The target is a YCII-related domain-containing protein: MKFLCQVWLDETVMQALSEAERRTLDRQSLAYDRELAERGHLVLASPLAAPETGLTLRVRNGELSTTDGPFAETREHLGGFLLLETRDLSEAVQIASRVPIARYGSIEVRALTDIPVHDGPETDHAAGGAALPLEGR

The starting design is a minibinder of 74 residues: MDLREEIYDYFDRVEERGFIDPVARNYYEGRKSIILVMIEHNKDEDEIRSSFDSMFEILEEVFEEEEEAQAAAQ

Predicted starting complex, target first:
């Protein structure tokens, strides 16, 4: 099963780290990513640029609008992600708990769904071999 | 050398060299993207320098490890 691990970081905590501490954290993160890749758990991982460099866009009634920055302004910001291949949620949580940067923020772990594409309304079909369709996509 | 010129020159050298370890390549790609976004957004030069120096030190350690591994495999 695949799990998205969203790494949320506290900017105040991150800014308090020295350059030497940041480098140590990077070395530990690279080493852990290598371990995960060797065990077949790492599909992809990446840091994200600062949230103020991003855009939030919406389309309503065919009209595009954009706002600078992240969708939600929170104490922690989305700083990166890992996409894991694991047996189940318990294994994904165990792996995520050892991510070196986790102690400076929070990790939100959520399964990917495997939903086949259908032409008809979802209410007219039984689940076609994948989980039930997600509501509120 | 201008900071931006130093950074772009290093990116060219790294990409010409390449990586043995795909996880280390992914680390480089992520850090490169962040540094390029910082440059695009006109972040403070000290902040850009700090980010670049951190990546540089890690990558030079990676390259040294790869060279040692190749020498041991001869």
């Amino acid at each position: 099963m695949k799990f998205l691990c969203q790494v949320w970081l506290d900017e105040t905590v991150m800014q308090a780290l020295s350059e030497a501490e940041r480098r140590t954290l990077d070395r530990q993160s690279l080493a852990y990513d290598r371990e995960l890749a060797e065990r077949g758990h790492l599909v992809l991982a990446s840091p994200l640029a600062a949230p103020e460099t991003g855009l939030t866009l919406r389309v309503r009634n065919g009209e595009l609008s954009t706002t600078d920055g992240p969708f939600a302004e929170t104490r922690e910001h989305l700083g990166g992600f890992l996409l894991l291949e694991t047996r189940d949620l318990s294994e994904a949580v165990q792996i995520a708990s050892r991510v070196p940067i986790a102690r400076y923020g929070s990790i939100e772990v959520r399964a990917l769904t495997d939903i086949p594409v259908h032409d008809g309304p979802e209410t007219d079909h039984a689940a076609g071999g994948a989980a039930l369709p997600l509501e509120g996509r | 050398m201008d900071l931006r010129e130093e950074i772009y020159d290093y990116f060219d050298r790294v990409e010409e060299r390449g990586f043995i370890d795909p996880v280390a390549r992914n680390y480089y790609e992520g850090r490169k993207s962040i540094i390029l976004v910082m440059i695009e957004h006109n972040k403070d030069e000290d902040e850009i320098r700090s980010s670049f120096d951190s990546m540089f030190e890690i990558l030079e350690e990676v390259f040294e490890e790869e060279e040692e591994a190749q020498a041991a495999a001869q």

The site has two parts. One is a charged helical stretch of the target, including Glu19, Arg23, Asp26, Arg27 and Arg34, met largely by the binder's third helix. The other is a mostly nonpolar segment from target Ala45 to Ala49, followed by Glu52 and Thr53, met by the binder's second helix and the loop after it.

All structures and effects here are computed, not measured: each outcome reflects how a predicted interface is rated. Every variant is made from the template, the best design up to that point, and compared with it. Substitutions are always in the binder.

## Variant 1: Q70L

Q70L leaves computed binding about the same. Neither glutamine nor leucine at this position, late in the third helix, keeps a contact with the target, so the added hydrophobic surface has no partner there.

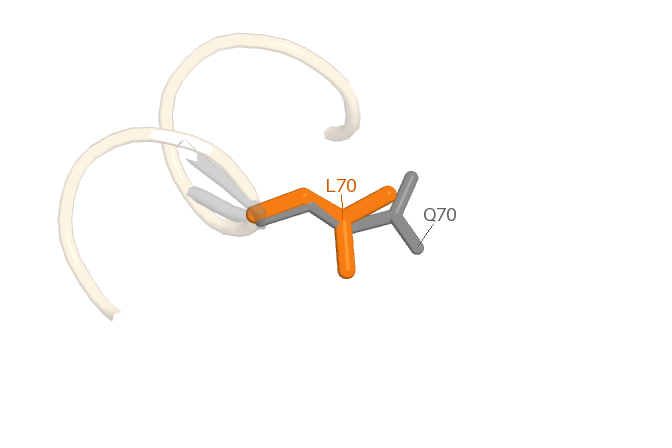
Q70L, with the old side chain gray and the new one orange; target residues, blue in other close-ups, are too distant to appear. Here and below, any dashes link polar atoms that lie close in one sampled model; the text follows the consensus of the predictions, so the two can differ.

## Variant 2: N26Q

With N26Q, computed binding goes up. Binder Asn26, in the second helix, hydrogen-bonds to the backbone of target Ala45. Glutamine keeps that bond and also packs against target Leu44 and Ala45. Its extra methylene probably lets it lie against the strand while the amide stays paired. This variant becomes the template.

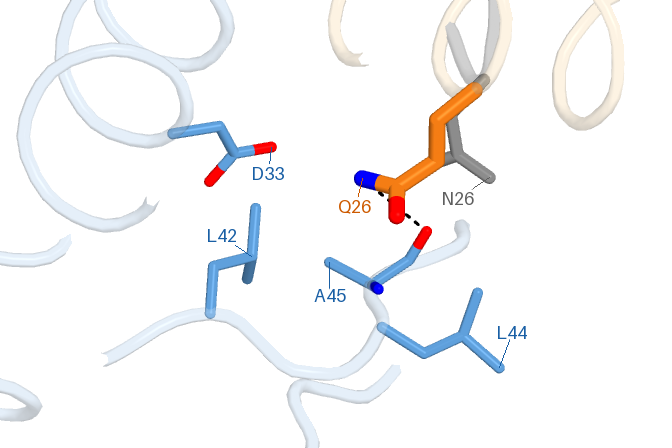
N26Q beside target Asp33, Leu42, Leu44 and Ala45.

## Variant 3: D53N

D53N makes no clear difference to computed binding. Binder Asp53, in the third helix, only grazes target Arg23, and asparagine has no lasting contact. Removing the charge apparently sacrifices little.

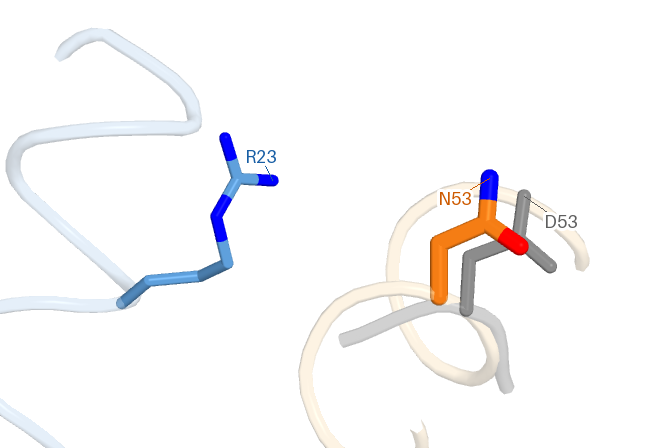
D53N with target Arg23.

## Variant 4: V37A

Computed binding holds steady with V37A. Val37, in the binder's second helix, rests against target Ala49 and Thr53, while the smaller alanine reaches only Thr53. The contact with Ala49 seems dispensable.

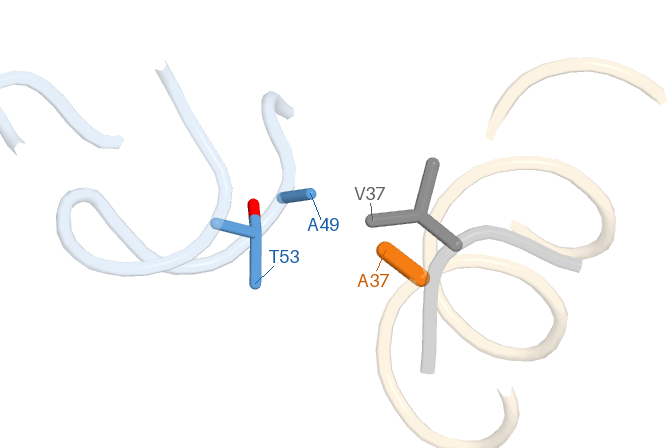
V37A with target Ala49 and Thr53.

## Variant 5: V37A and K43F

Pairing V37A with K43F leaves computed binding level. Binder Ala37 again touches only target Thr53. In the following loop, binder Lys43 gives up a salt bridge to target Glu52, and phenylalanine lies against target Ala50, Glu52 and Thr53. The new packing may offset the losses, or none of these contacts may matter much.

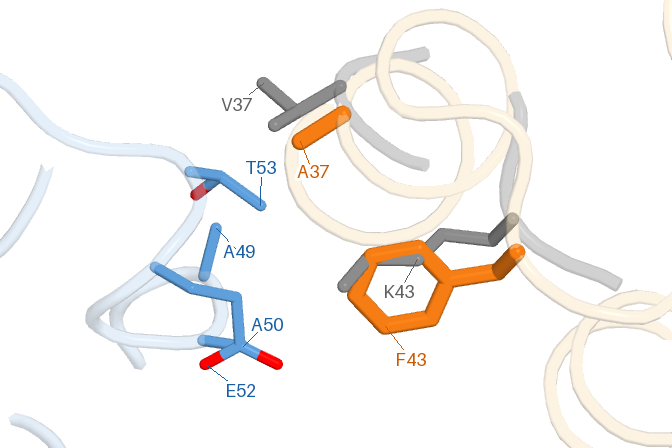
V37A and K43F with target Ala49, Ala50, Glu52 and Thr53.

## Variant 6: E68A

After E68A, computed binding is essentially unchanged. Neither side chain at this third-helix position engages the target. Elsewhere, binder Tyr27 gains packing against target Asp26, without evident benefit.

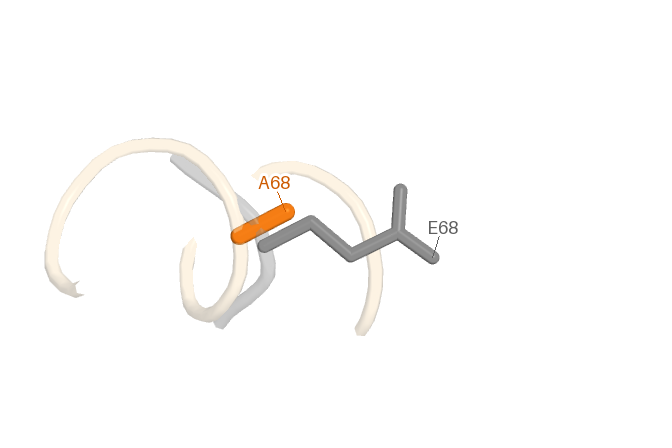
E68A, with no target residue near enough to draw.

## Variant 7: E57D

E57D has little effect on computed binding. Glu57, in the binder's third helix, packs against target Arg23 and forms salt bridges with both Arg23 and Arg27. The shorter aspartate retains only the bridge to Arg23, which suggests that reaching both arginines from here is unnecessary.

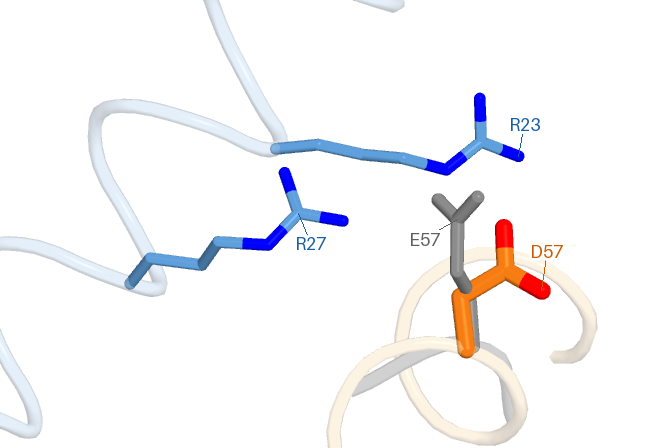
E57D with target Arg23 and Arg27.

## Variant 8: K43F

On its own, K43F leaves computed binding where it was. The binder loop trades its salt bridge with target Glu52 for packing against target Thr53, and binder Tyr27 gains packing against target Asp26. The position tolerates either a charged or an aromatic side chain. The template still carries only N26Q.

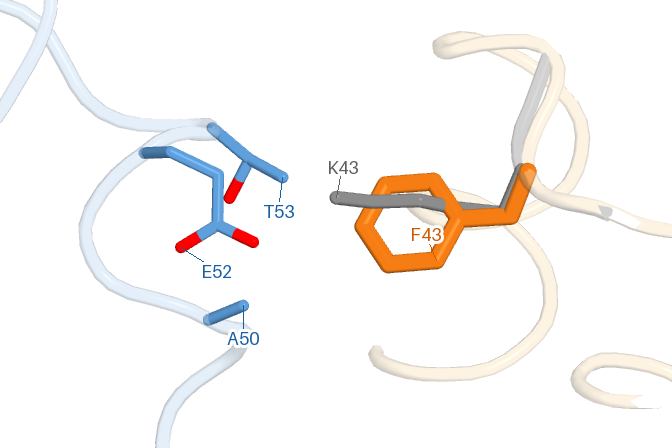
K43F with target Ala50, Glu52 and Thr53.

## Variant 9: I34V and S54V

When I34V and S54V are made together, computed binding goes up. In the second helix, binder Ile34 touches target Pro47, Leu48 and Ala49, whereas valine touches only Pro47. In the third, binder Ser54 just brushes target Arg23 and Asp26, whereas valine packs against both, plus Glu19 and Arg22.

Charged side chains have nonpolar carbon stems, and a valine settling among them is a plausible source of the gain, although neither substitution is tested alone. Other contacts shift too. Binder Tyr27 gains packing against target Asp26, and binder Asp53 comes near the like charge of target Glu19. Binder Ser50 loses its hydrogen bond to target Glu19, and binder Glu57 its bridge to target Arg23. Both substitutions join the template.

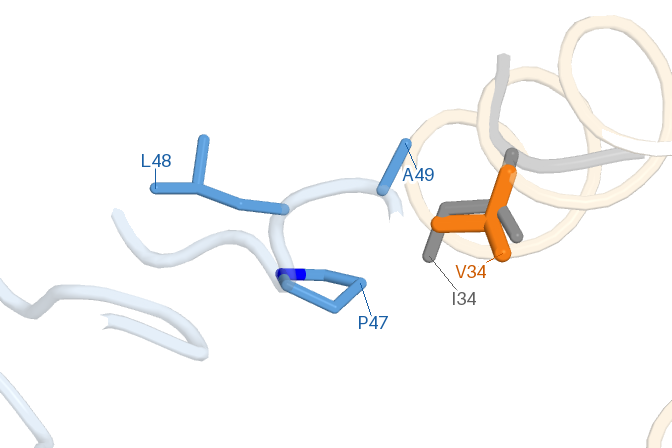
I34V with target Pro47, Leu48 and Ala49.

## Variant 10: D53N and E67A

D53N with E67A produces no real change in computed binding. Binder Asn53 packs against target Glu19 without the aspartate's like charge, and binder Ser50 regains its hydrogen bond to that glutamate. Position 67, in the third helix, has no stable contact before or after. The apparently tidier electrostatics bring no net gain.

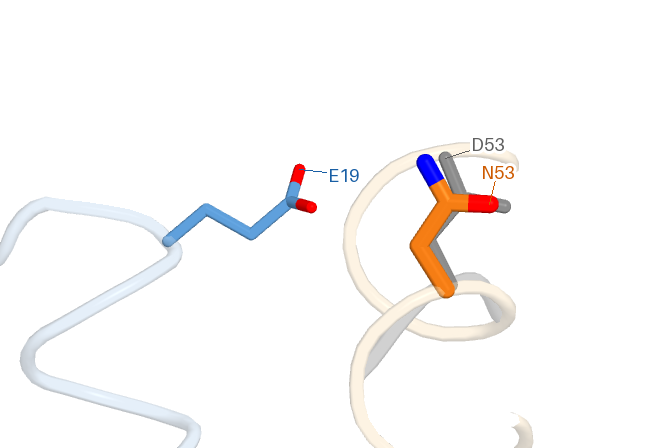
D53N with target Glu19.

## Variant 11: I58E and E61Y

Computed binding goes down sharply with I58E and E61Y, both in the third helix. Binder Ile58 packs against target Asp26 and Arg27; glutamate instead touches target Arg27 and Leu30 and forms a salt bridge with the arginine. Binder Tyr61 keeps the packing of Glu61 against target Arg27 but loses its salt bridge.

The arginine thus still has an acidic partner. The cost may come from placing a charge in a packed position near target Asp26, from losing the original bridge, or from both.

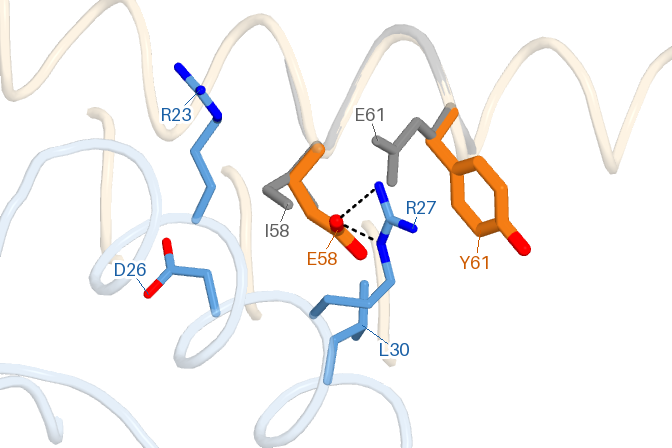
I58E and E61Y with target Arg23, Asp26, Arg27 and Leu30.

## Variant 12: Y27K and R31Y

Y27K and R31Y together send computed binding far down. In the template, both second-helix residues hold target Asp26: Tyr27 by a hydrogen bond and packing, Arg31 by a salt bridge. The new Lys27 turns to other target residues, hydrogen-bonding to Ser29, touching Leu30 and pairing with Asp33. Binder Tyr31 offers target Asp26 only a hydrogen bond. The original arrangement around that aspartate appears worth more than the new contacts, though the two substitutions cannot be separated.

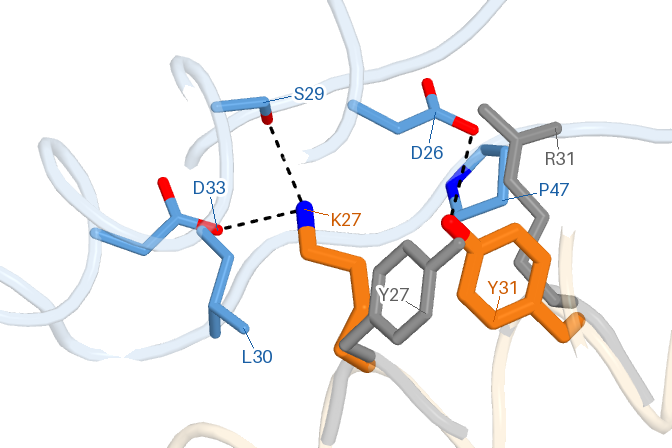
Y27K and R31Y with target Asp26, Ser29, Leu30, Asp33 and Pro47.

## Variant 13: D21K and V54P

With D21K and V54P, computed binding falls steeply. Binder Asp21, in a loop, forms a salt bridge with target Arg34; lysine carries the same charge as the arginine and finds no steady partner. Binder Pro54 keeps only target Arg23 among the valine's contacts, and binder Tyr27 and Arg31 both lose hold of target Asp26. Proline lacks a backbone amide hydrogen and may distort the third helix, but the charge reversal could also account for the drop.

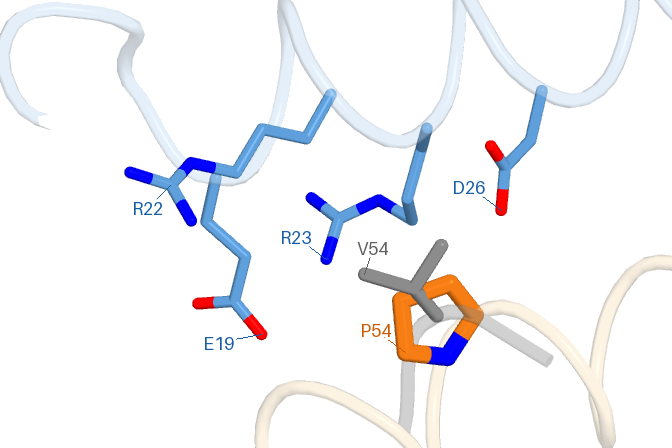
V54P with target Glu19, Arg22, Arg23 and Asp26.

## Variant 14: H41Q and V54N

Computed binding goes down with H41Q and V54N. Binder Gln41, in the second helix, rests on target Thr53 as histidine does. Binder Asn54 hydrogen-bonds to target Asp26 and the backbone of Arg23, but keeps packing only with Arg23. The larger change in contacts is at position 54, suggesting that polar bonds there are a poor exchange for nonpolar packing, although H41Q may contribute.

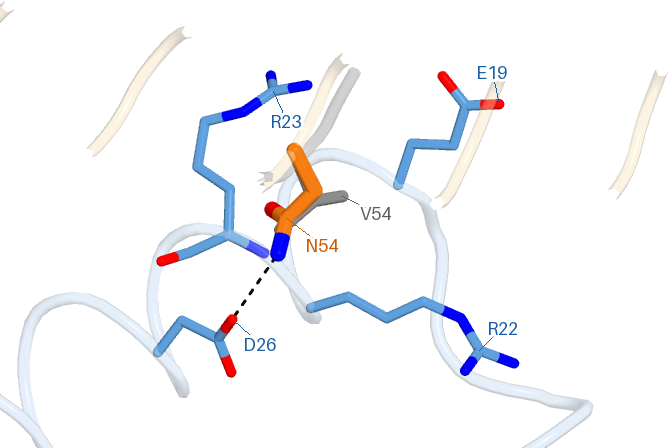
V54N with target Glu19, Arg22, Arg23 and Asp26.

## Variant 15: D53N

D53N, now alone on the template containing Val54, leaves computed binding about the same. The like-charge pairing with target Glu19 disappears and binder Ser50 recovers its hydrogen bond, while binder Glu61 loses packing against target Arg27. Any repulsion at position 53 seems to cost little.

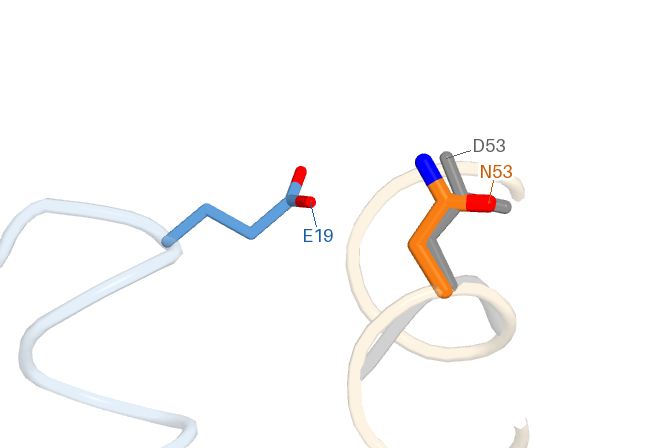
D53N beside target Glu19.

## Variant 16: E57D

Computed binding is again steady with E57D. In this template, binder Glu57 only packs against target Arg23. Aspartate keeps that contact and adds a salt bridge, while binder Glu61 loses packing against target Arg27. The two acids serve about equally in both settings.

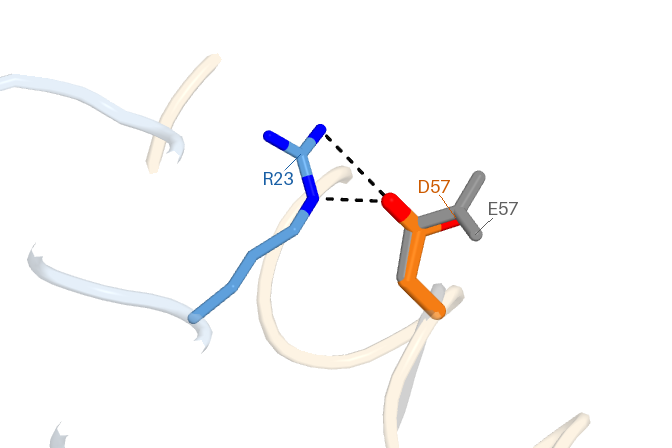
E57D beside target Arg23.

## Variant 17: Q26L and H41L

Q26L with H41L brings computed binding down. Binder Leu26 still lies against target Leu44 and Ala45, and binder Leu41 against target Thr53. Leucine's side chain, however, cannot hydrogen-bond to the backbone of Ala45. Losing that bond is a likely explanation, though an effect of H41L cannot be excluded.

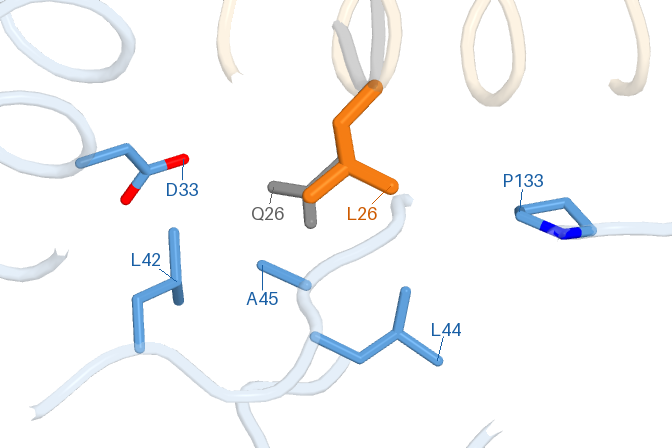
Q26L with target Asp33, Leu42, Leu44, Ala45 and Pro133.

## Variant 18: A24Q and E61G

After A24Q and E61G, computed binding goes down by a wide margin. Binder position 24, in the second helix, only skims target Leu30 and Arg34 with either side chain. Glycine at 61 removes both the packing and the salt bridge with target Arg27, and binder Glu65 loses its bridge to target Arg34. These losses, perhaps compounded by glycine's tendency to loosen helices, are the likelier cause, but neither substitution is isolated.

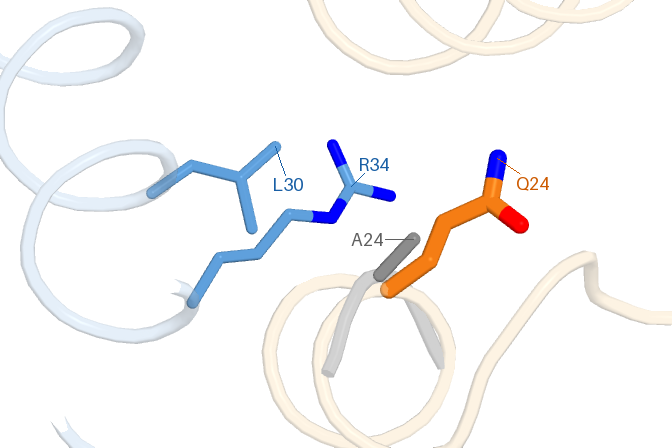
A24Q with target Leu30 and Arg34.

## The resulting design

The best design is variant 9, carrying N26Q, I34V and S54V. Its computed binding is far above that of the starting design, and its interface is predicted with confidence.

Its sequence is: MDLREEIYDYFDRVEERGFIDPVARQYYEGRKSVILVMIEHNKDEDEIRSSFDVMFEILEEVFEEEEEAQAAAQ

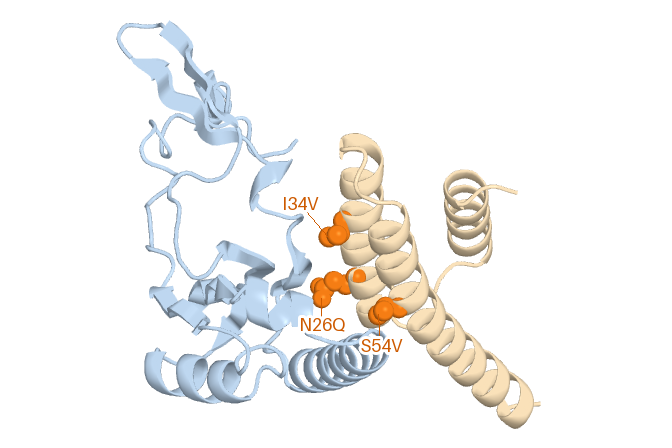
The final complex, with the target pale blue, the binder pale orange and side chains that differ from the start as orange spheres.

## What this target wants

Along the target strand, the predictions favor glutamine at binder position 26, which combines packing with a hydrogen bond to the backbone of target Ala45. This is the only gain traced to a single substitution. Valine suffices at binder position 34, at least alongside Val54.

Against the charged helical stretch, they favor nonpolar packing from binder Val54 and Ile58, surrounded by complementary polar groups: binder Tyr27 and Arg31 for target Asp26, binder Glu61 for target Arg27, and binder Asp21 and Glu65 for target Arg34. Support for these comes from modelled contacts and paired substitutions, so their individual shares are uncertain. Binder positions 37, 43, 53, 57, 67, 68 and 70 tolerate the changes tried without benefiting.

With the same caution about pairs, the predictions disfavor proline or asparagine at binder position 54, an acid at 58, loss of the acids at 21 and 61, a side chain at 26 that cannot hydrogen-bond, and changes that loosen the hold on target Asp26.